The target was an FHA domain-containing protein from Agromyces.

Target sequence: MPAPPGFTPEPAPAAQPVSAPSARPAPAVAWRLRTSVGGEIIVAGRVVLGRAPTAADAGPGGIAVPLHDPERTVSKVHAIVMADGDALVVTDANSTNGVAVRGADGTSVSVPPGGSVRVPAGTVLELGRFELAVEGPQGVTR

Starting nanobody, numbered sequentially along the chain: DVQLVESGGGLVQPGGSLRLSCAASESITDKDTMAWYRQGPGEQRELVAVILGGGIEVYADSVKGRFTISRDNAKNMVYLLMSNLRPEDTAVYYCNRGNKGPWGQGTQVTVSS

Co-folded model of the target and the binder:
Amino acid sequence: MPAPPGFTPEPAPAAQPVSAPSARPAPAVAWRLRTSVGGEIIVAGRVVLGRAPTAADAGPGGIAVPLHDPERTVSKVHAIVMADGDALVVTDANSTNGVAVRGADGTSVSVPPGGSVRVPAGTVLELGRFELAVEGPQGVTR
Amino acid sequence: DVQLVESGGGLVQPGGSLRLSCAASESITDKDTMAWYRQGPGEQRELVAVILGGGIEVYADSVKGRFTISRDNAKNMVYLLMSNLRPEDTAVYYCNRGNKGPWGQGTQVTVSS
């Protein structure tokens, strides 16, 4: 199971092409989340975000990505993200401080606890007070 | 507080369509965040759709591809176009400016055969 860069020493499984595919598979649609400290999280499948999520939290085929949140507003398992066409589906994992989306006017609109929303590229997510900018597949798919 | 008045609800069969309207007492612009919520019987109020300041539209996954939020700033109106309605969409629908203000009376949508 591949691991994100910067969180494990060897993310090699995500870079392994199958040696004998018939034709090169169409590129997977991947979304990006930019953290407040400039890091990037690639979302091609199911990704579980939190202060200390585990592989069990992510489930088969999923990836657990720890967030470094010195303000300690991020739950151990905070949110689940998954690419779905022209949207990123964001689910609140019943976090303590919730998930919200923030508009350019500074208004934050909370995702219902345990609920899911579909966000396009350009959306700013708040996991507690930890911010993620959604940088969708603007350069890769449309 | 900005006063918001919801209308356009009604009884509709599954697969039908409705357009909900939200009349605002103050001017609204493209910089304002406007949202629709709903509350079914015995349920907590949940976000349905929001048009964020700057124009980004966010939808609950449960309404994927069926609902569209829009606004007409010249008329101080926010709309929710609902299509392909299902019985589980039955709820009182509320318009709000994000996380602000008292809730209005809402408008009832009932999806039933």
């Amino acid at each position: 199971m591949p691991a994100p860069p910067g969180f494990t020493p060897e993310p090699a499984p995500a870079a392994q092409p199958v040696s004998a595919p018939s034709a090169r598979p169409a590129p997977a649609v991947a979304w990006r989340l930019r953290t407040s400290v400039g890091g990037e999280i690639i979302v091609a499948g199911r990704v579980v975000l939190g202060r200390a999520p585990t592989a069990a939290d992510a489930g088969p085929g999923g990836i657990a990505v720890p967030l470094h949140d010195p303000e300690r507003t991020v739950s151990k398992v905070h949110a689940i993200v998954m690419a779905d066409g022209d949207a990123l589906v964001v689910t609140d994992a019943n976090s303590t401080n919730g998930v919200a989306v923030r508009g350019a006017d500074g208004t934050s609109v909370s995702v219902p606890p345990g609920g899911s929303v579909r966000v396009p590229a350009g959306t700013v997510l708040e996991l507690g007070r930890f911010e993620l900018a959604v940088e969708g597949p603007q350069g890769v798919t449309r | 507080d900005v006063q918001l008045v919801e209308s356009g609800g009604g009884l509709v069969q599954p697969g039908g369509s409705l357009r909900l309207s939200c009349a605002a007492s103050e001017s609204i612009t493209d910089k304002d965040t406007m949202a629709w919520y709903r509350q079914g019987p015995g349920e907590q109020r949940e976000l349905v759709a929001v048009i964020l300041g700057g124009g980004i539209e966010v939808y609950a996954d449960s309404v994927k591809g069926r609902f569209t939020i829009s606004r007409d700033n010249a008329k101080n109106m926010v709309y929710l176009l609902m299509s392909n309605l299902r019985p589980e969409d039955t709820a009182v629908y509320y318009c709000n400016r994000g996380n602000k203000g008292p809730w209005g009376q809402g408008t009832q949508v009932t999806v039933s055969s």

All structures and binding outcomes described here were computed, and none rests on an experimental measurement.

## Design 1: T33Y

Thr33, in the nanobody's CDR1, hydrogen-bonded to target Asp105 and packed against target Thr107. Replacing it with tyrosine was strongly disfavored by the calculation. No reliable binding pose emerged, perhaps because an aromatic ring cannot reproduce the close polar contacts of a small threonine.

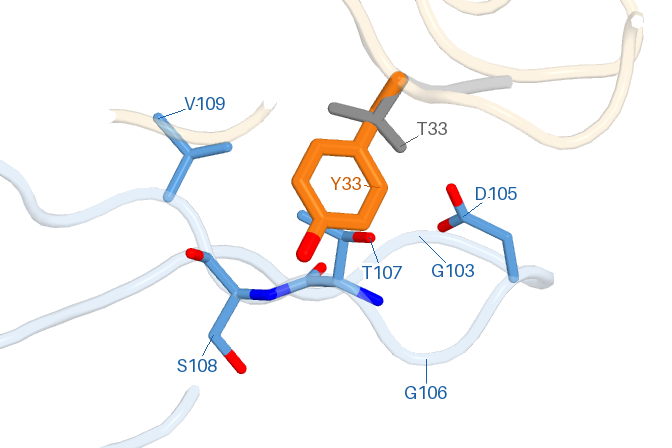
T33Y near target Asp105, Thr107 and Val109, with the old side chain gray, the new one orange and target residues blue. Each close-up shows one of several predicted models, with close polar atoms joined by dashes; the discussion ignores those that don't recur across predictions.

## Design 2: L52N/V58W/Y59W

In CDR2, Leu52 lay against target Val101, Arg102 and Gly103, Val58 touched target Val117 and Val119, and Tyr59 formed a backbone hydrogen bond with target Arg118. Predicted binding was greatly reduced, and the pose became uncertain. Lost hydrophobic contact or added bulk could each have been responsible.

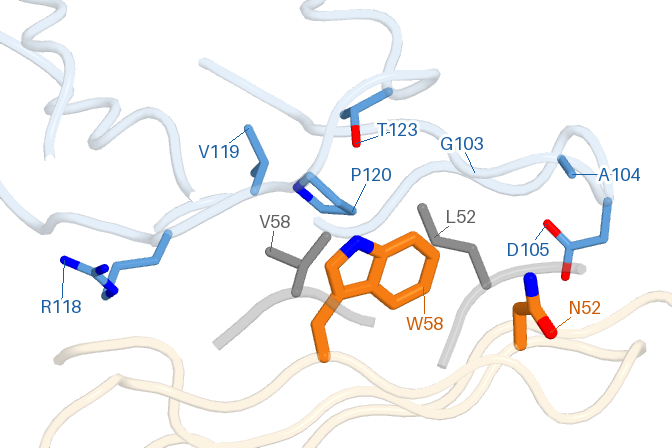
V58W and L52N with target Gly103, Asp105, Arg118 and Val119.

## Design 3: G98A

Gly98, in CDR3, only grazed target Thr107 and Val109. Alanine was predicted to improve binding, and this design became the parent sequence. Ala98 packed against Thr107, suggesting that its methyl group filled a small gap. Alanine also restricts the backbone more than glycine does, which may have helped.

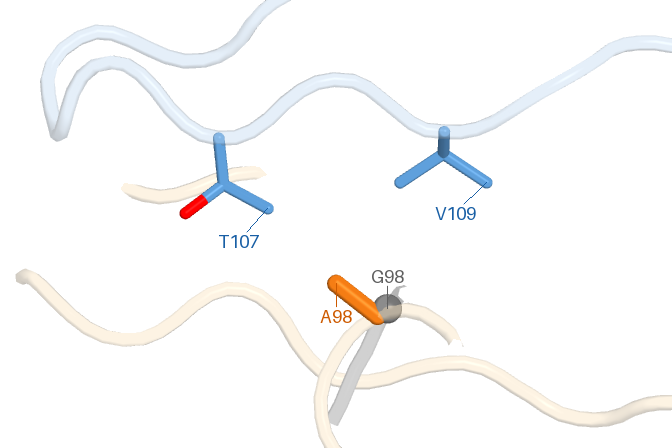
G98A beside target Thr107 and Val109.

## Design 4: V58W

In the new parent sequence, the nanobody's Val58 nestled against target Val101, Val117 and Val119. Tryptophan scored far below valine and gave no dependable pose. Although both are hydrophobic, this cluster of valines probably had too little room for an indole ring.

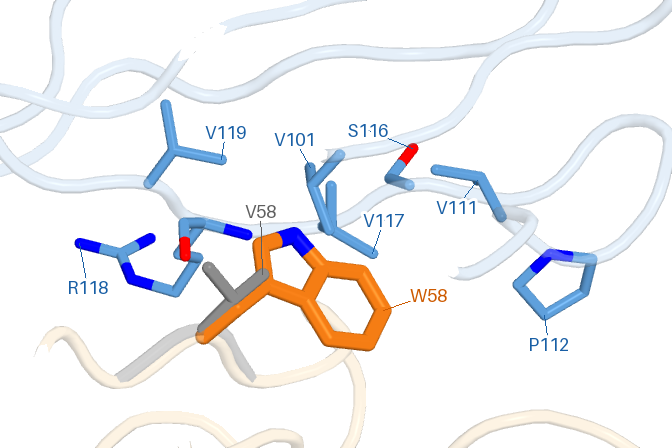
V58W among target Val101, Val117 and Val119.

## Design 5: L52Q

The nanobody's Leu52 covered the target strand from Val101 to Gly103. Glutamine was predicted to impair binding severely. The nanobody adopted a different pose, with Gln52 against target Val109. A polar amide was probably a poor substitute for leucine's nonpolar packing on that strand.

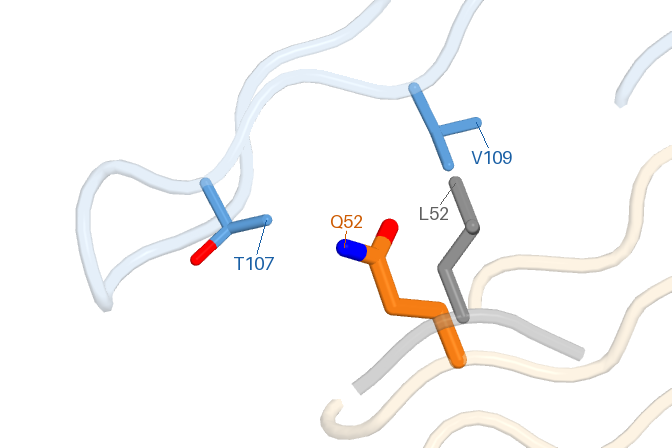
L52Q with target Thr107 and Val109.

## Design 6: K31Y/T33I/Y59W

Lys31 of CDR1 brushed target Asp105, Thr33 hydrogen-bonded to it, and Tyr59 paired with the backbone of target Arg118. The calculation heavily disfavored this combination and found no convincing pose. Isoleucine keeps threonine's branched shape but lacks its hydroxyl, a plausible cost, though either new aromatic residue might also have interfered.

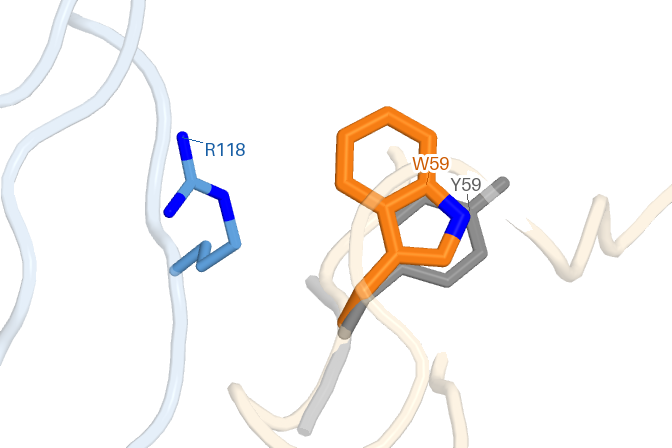
Y59W next to target Arg118.

## Design 7: D32E/I56V/A98L

The nanobody's Asp32 made marginal contact with target Asp105, Ile56 rested on target Pro120 and Gly122, and Ala98 met target Thr107. This design scored far below the parent sequence, with its pose unresolved. Leucine may have overfilled the space that suited alanine, or valine may have shortened the reach of position 56.

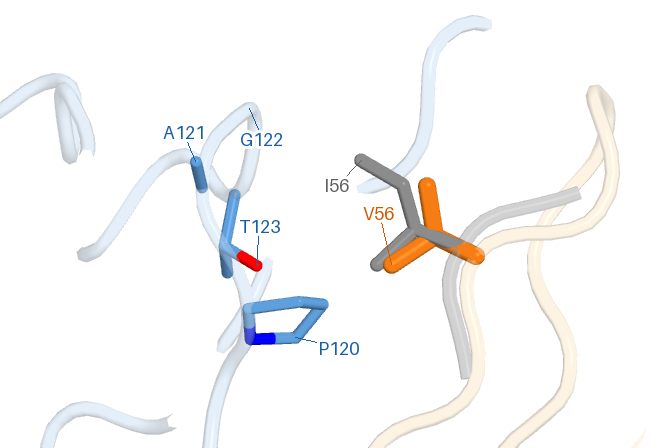
I56V with target Pro120, Ala121, Gly122 and Thr123.

## Design 8: K31R/L52Y/Y59L

On the nanobody, Lys31 skimmed target Asp105, Leu52 packed along target Val101 to Gly103, and Tyr59 bonded to the target's Arg118 backbone. Together the substitutions were predicted to diminish binding sharply.

Arg31 and Leu59 behaved like their predecessors. Tyr52 hydrogen-bonded to the backbone of target Val101 and reached target Asp105, Thr107 and Val109. However, the nanobody lost backbone hydrogen bonds from Thr33 to target Asp105 and from Gly53 to target Ala104, along with the packing of Val58 on target Val101. Accommodating the tyrosine hydroxyl may have displaced these neighbors, but its effect was not isolated.

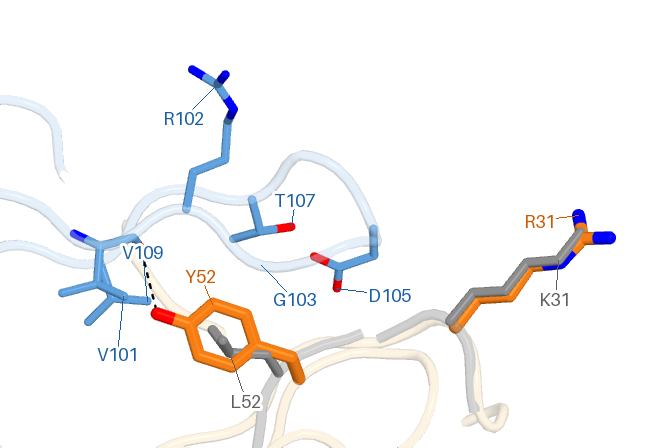
L52Y and K31R with target Val101, Gly103, Asp105 and Val109.

## Design 9: T33N/G53S/I56Y

The nanobody's Thr33 and Gly53 hydrogen-bonded to Asp105 and Ala104, respectively, in a target loop, while Ile56 leaned on target Pro120 and Gly122. Predicted binding was drastically reduced, and no trustworthy pose was found. All three replacements were larger and may have crowded the interface.

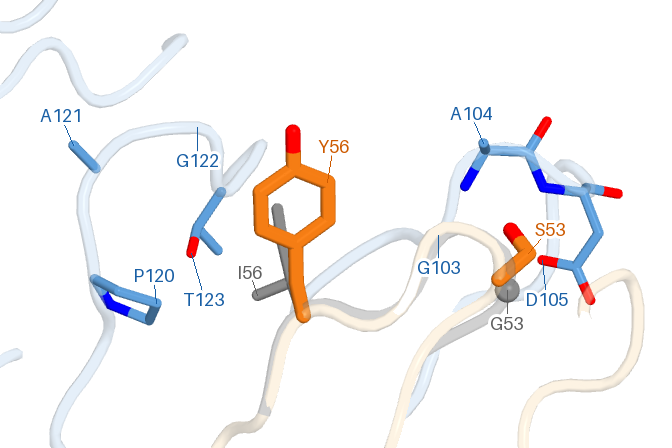
I56Y and G53S near target Ala104, Asp105, Pro120 and Gly122.

## Design 10: D32N/T33N/L52K

The nanobody's Asp32 lay at the fringe of target Asp105, Thr33 bonded to that residue, and Leu52 contacted target Val101 to Gly103. The design was strongly disfavored by the calculation. In an altered pose, neither asparagine kept a steady contact, while Lys52 formed a salt bridge with target Asp105, hydrogen-bonded to Thr107 and touched Val109. The new charge pair apparently could not compensate for the contacts surrendered.

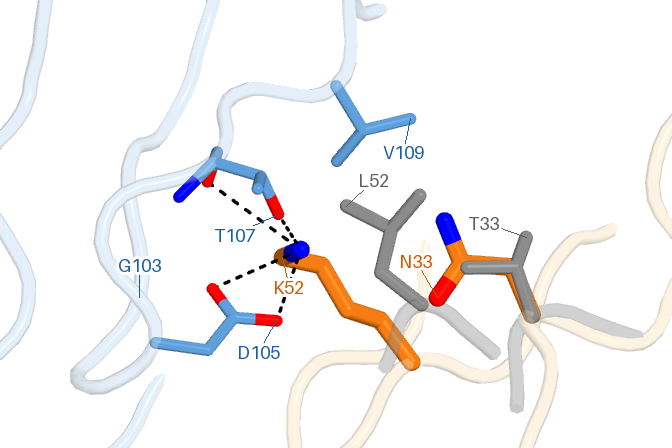
L52K and T33N with target Gly103, Asp105, Thr107 and Val109.

## Design 11: K31R/L52F/E57R

The nanobody's Lys31 had only glancing contact with target Asp105, as did Glu57 with target Arg118 and Pro120, whereas Leu52 sat on target Val101 to Gly103. Predicted binding was essentially unchanged, and the parent sequence was retained.

Both arginines stayed peripheral. Phe52 kept leucine's contacts and extended to target Thr107 and Val109. The nanobody lost the same neighboring contacts as in design 8, but gained hydrogen bonds from Thr33 to target Thr107 and from the Gly53 backbone to target Asp105. Gains and losses may have balanced.

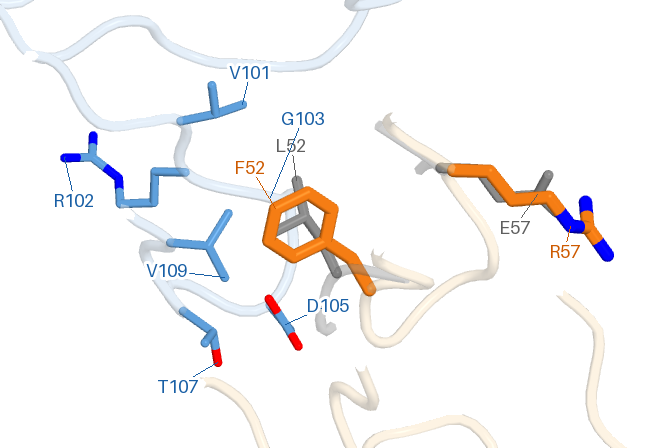
L52F and E57R with target Val101, Gly103, Thr107 and Val109.

## Design 12: L52H/E57F/Y59F

Within CDR2, Leu52 packed against target Val101 to Gly103, Glu57 lightly touched target Arg118 and Pro120, and Tyr59 bonded to the Arg118 backbone. These substitutions were predicted to impair binding greatly, leaving the pose undetermined. Histidine's polar ring may have suited position 52 poorly, although the two phenylalanines could also have contributed.

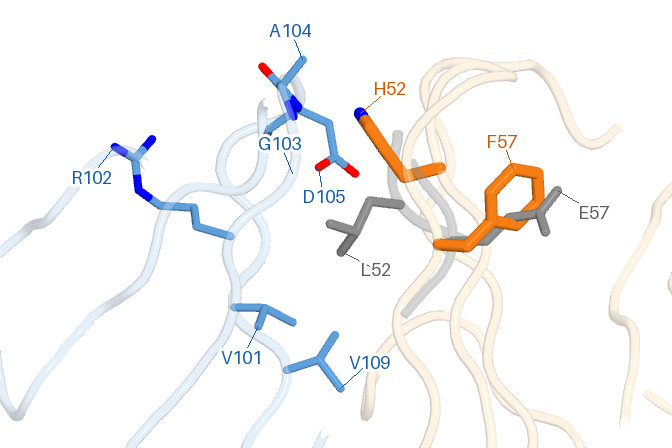
L52H and E57F with target Val101, Arg102, Gly103 and Asp105.

## Design 13: K31R/T33E/I56L

The nanobody's Lys31 bordered target Asp105, Thr33 hydrogen-bonded to it, and Ile56 met target Pro120 and Gly122. The variant scored well below the parent sequence and lacked a credible pose. Repulsion between Glu33 and the acidic Asp105 was a likely cause, since the other two substitutions were conservative.

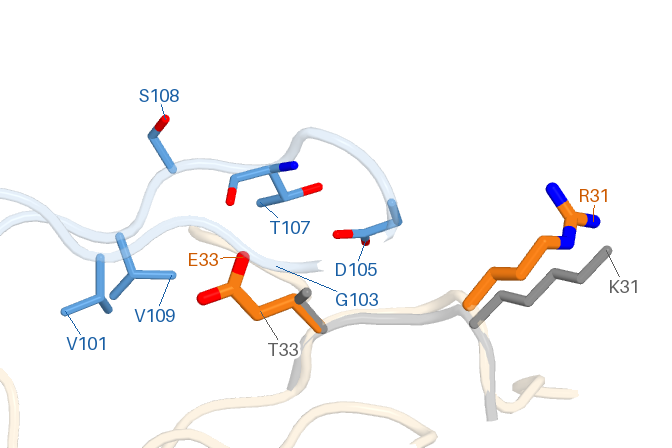
T33E and K31R near target Asp105, Thr107 and Val109.

## Design 14: L52F/I56L/Y59T

In CDR2, Leu52 contacted target Val101 to Gly103, Ile56 touched target Pro120 and Gly122, and Tyr59 paired with the target's Arg118 backbone. The combination was predicted to boost binding and became the parent sequence, carrying Ala98 forward.

Phe52 again spread to target Thr107 and Val109, while Leu56 and Thr59 preserved the existing contacts. The nanobody's Gly53 switched its backbone hydrogen bond from target Ala104 to Asp105, Thr33 lost its backbone bond to Asp105, and Leu47 left target Pro112. Broader packing may have helped, but Phe52 had also appeared in design 11 without a net gain, so no single substitution could be credited.

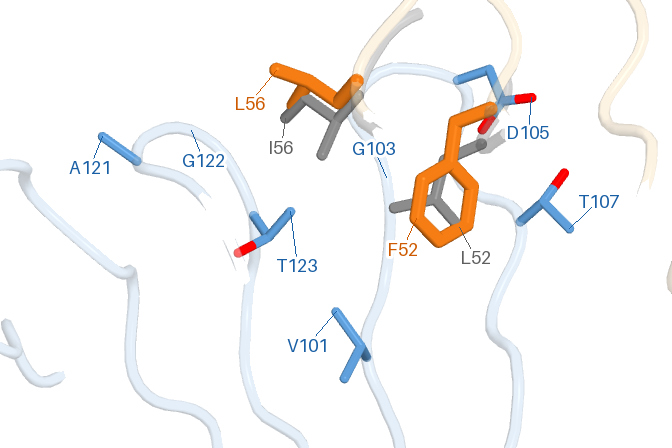
L52F and I56L with target Val101, Gly103, Thr107 and Gly122.

## Design 15: V50P

Val50, in CDR2, packed against target Val109. With proline there, predicted binding was steeply reduced and no pose could be assigned with confidence. Proline lacks a backbone amide hydrogen and may have distorted the strand leading to Phe52.

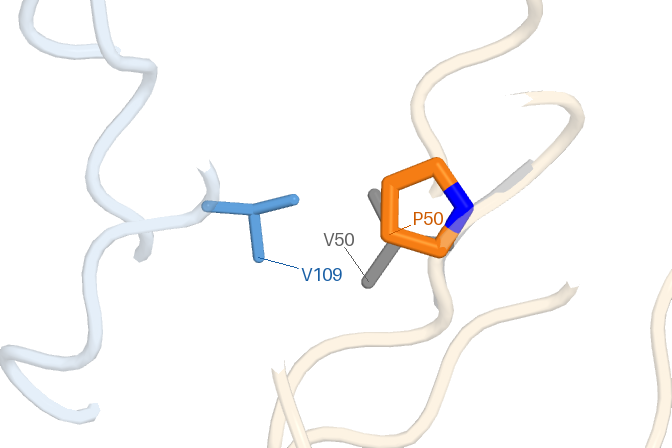
V50P beside target Val109.

## What the predictions favored

Design 14, carrying L52F/I56L/Y59T/G98A, was the best overall. It scored far above the starting nanobody and had a confidently modelled interface.

Final sequence: DVQLVESGGGLVQPGGSLRLSCAASESITDKDTMAWYRQGPGEQRELVAVIFGGGLEVTADSVKGRFTISRDNAKNMVYLLMSNLRPEDTAVYYCNRANKGPWGQGTQVTVSS

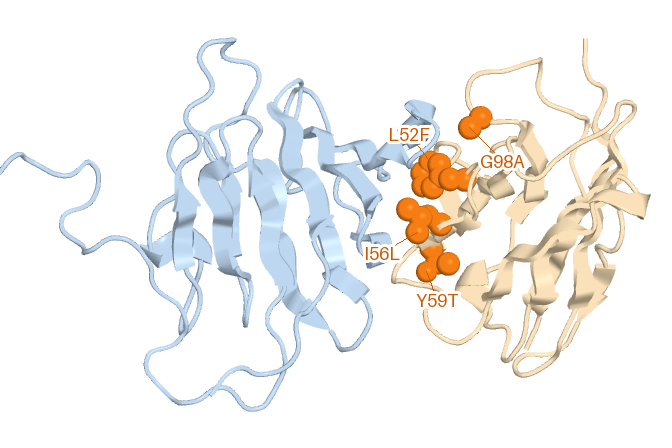
The final complex, with the target pale blue, the nanobody pale orange and side chains that differ from the start shown as orange spheres.

The predictions favored nonpolar CDR2 side chains against the target's strands: phenylalanine or leucine at 52 over Val101 to Gly103, valine at 50 against Val109, and valine at 58 against Val117 and Val119. Leucine or isoleucine suited position 56 beside target Pro120 and Gly122. Near target Asp105 and Thr107, the best designs kept small residues: Thr33, Gly53 and Ala98.

Position 59 bonded to target Arg118 through its backbone and accepted either tyrosine or threonine. The nanobody's framework residues Asp61 and Lys64 formed salt bridges with target Arg118 and Asp84, respectively, although neither was varied.

The clearest substitutions to avoid, each disfavored on its own, were T33Y, V50P, L52Q and V58W. Every other design that replaced Thr33 or put a polar group at 52 also scored poorly, though always with accompanying changes.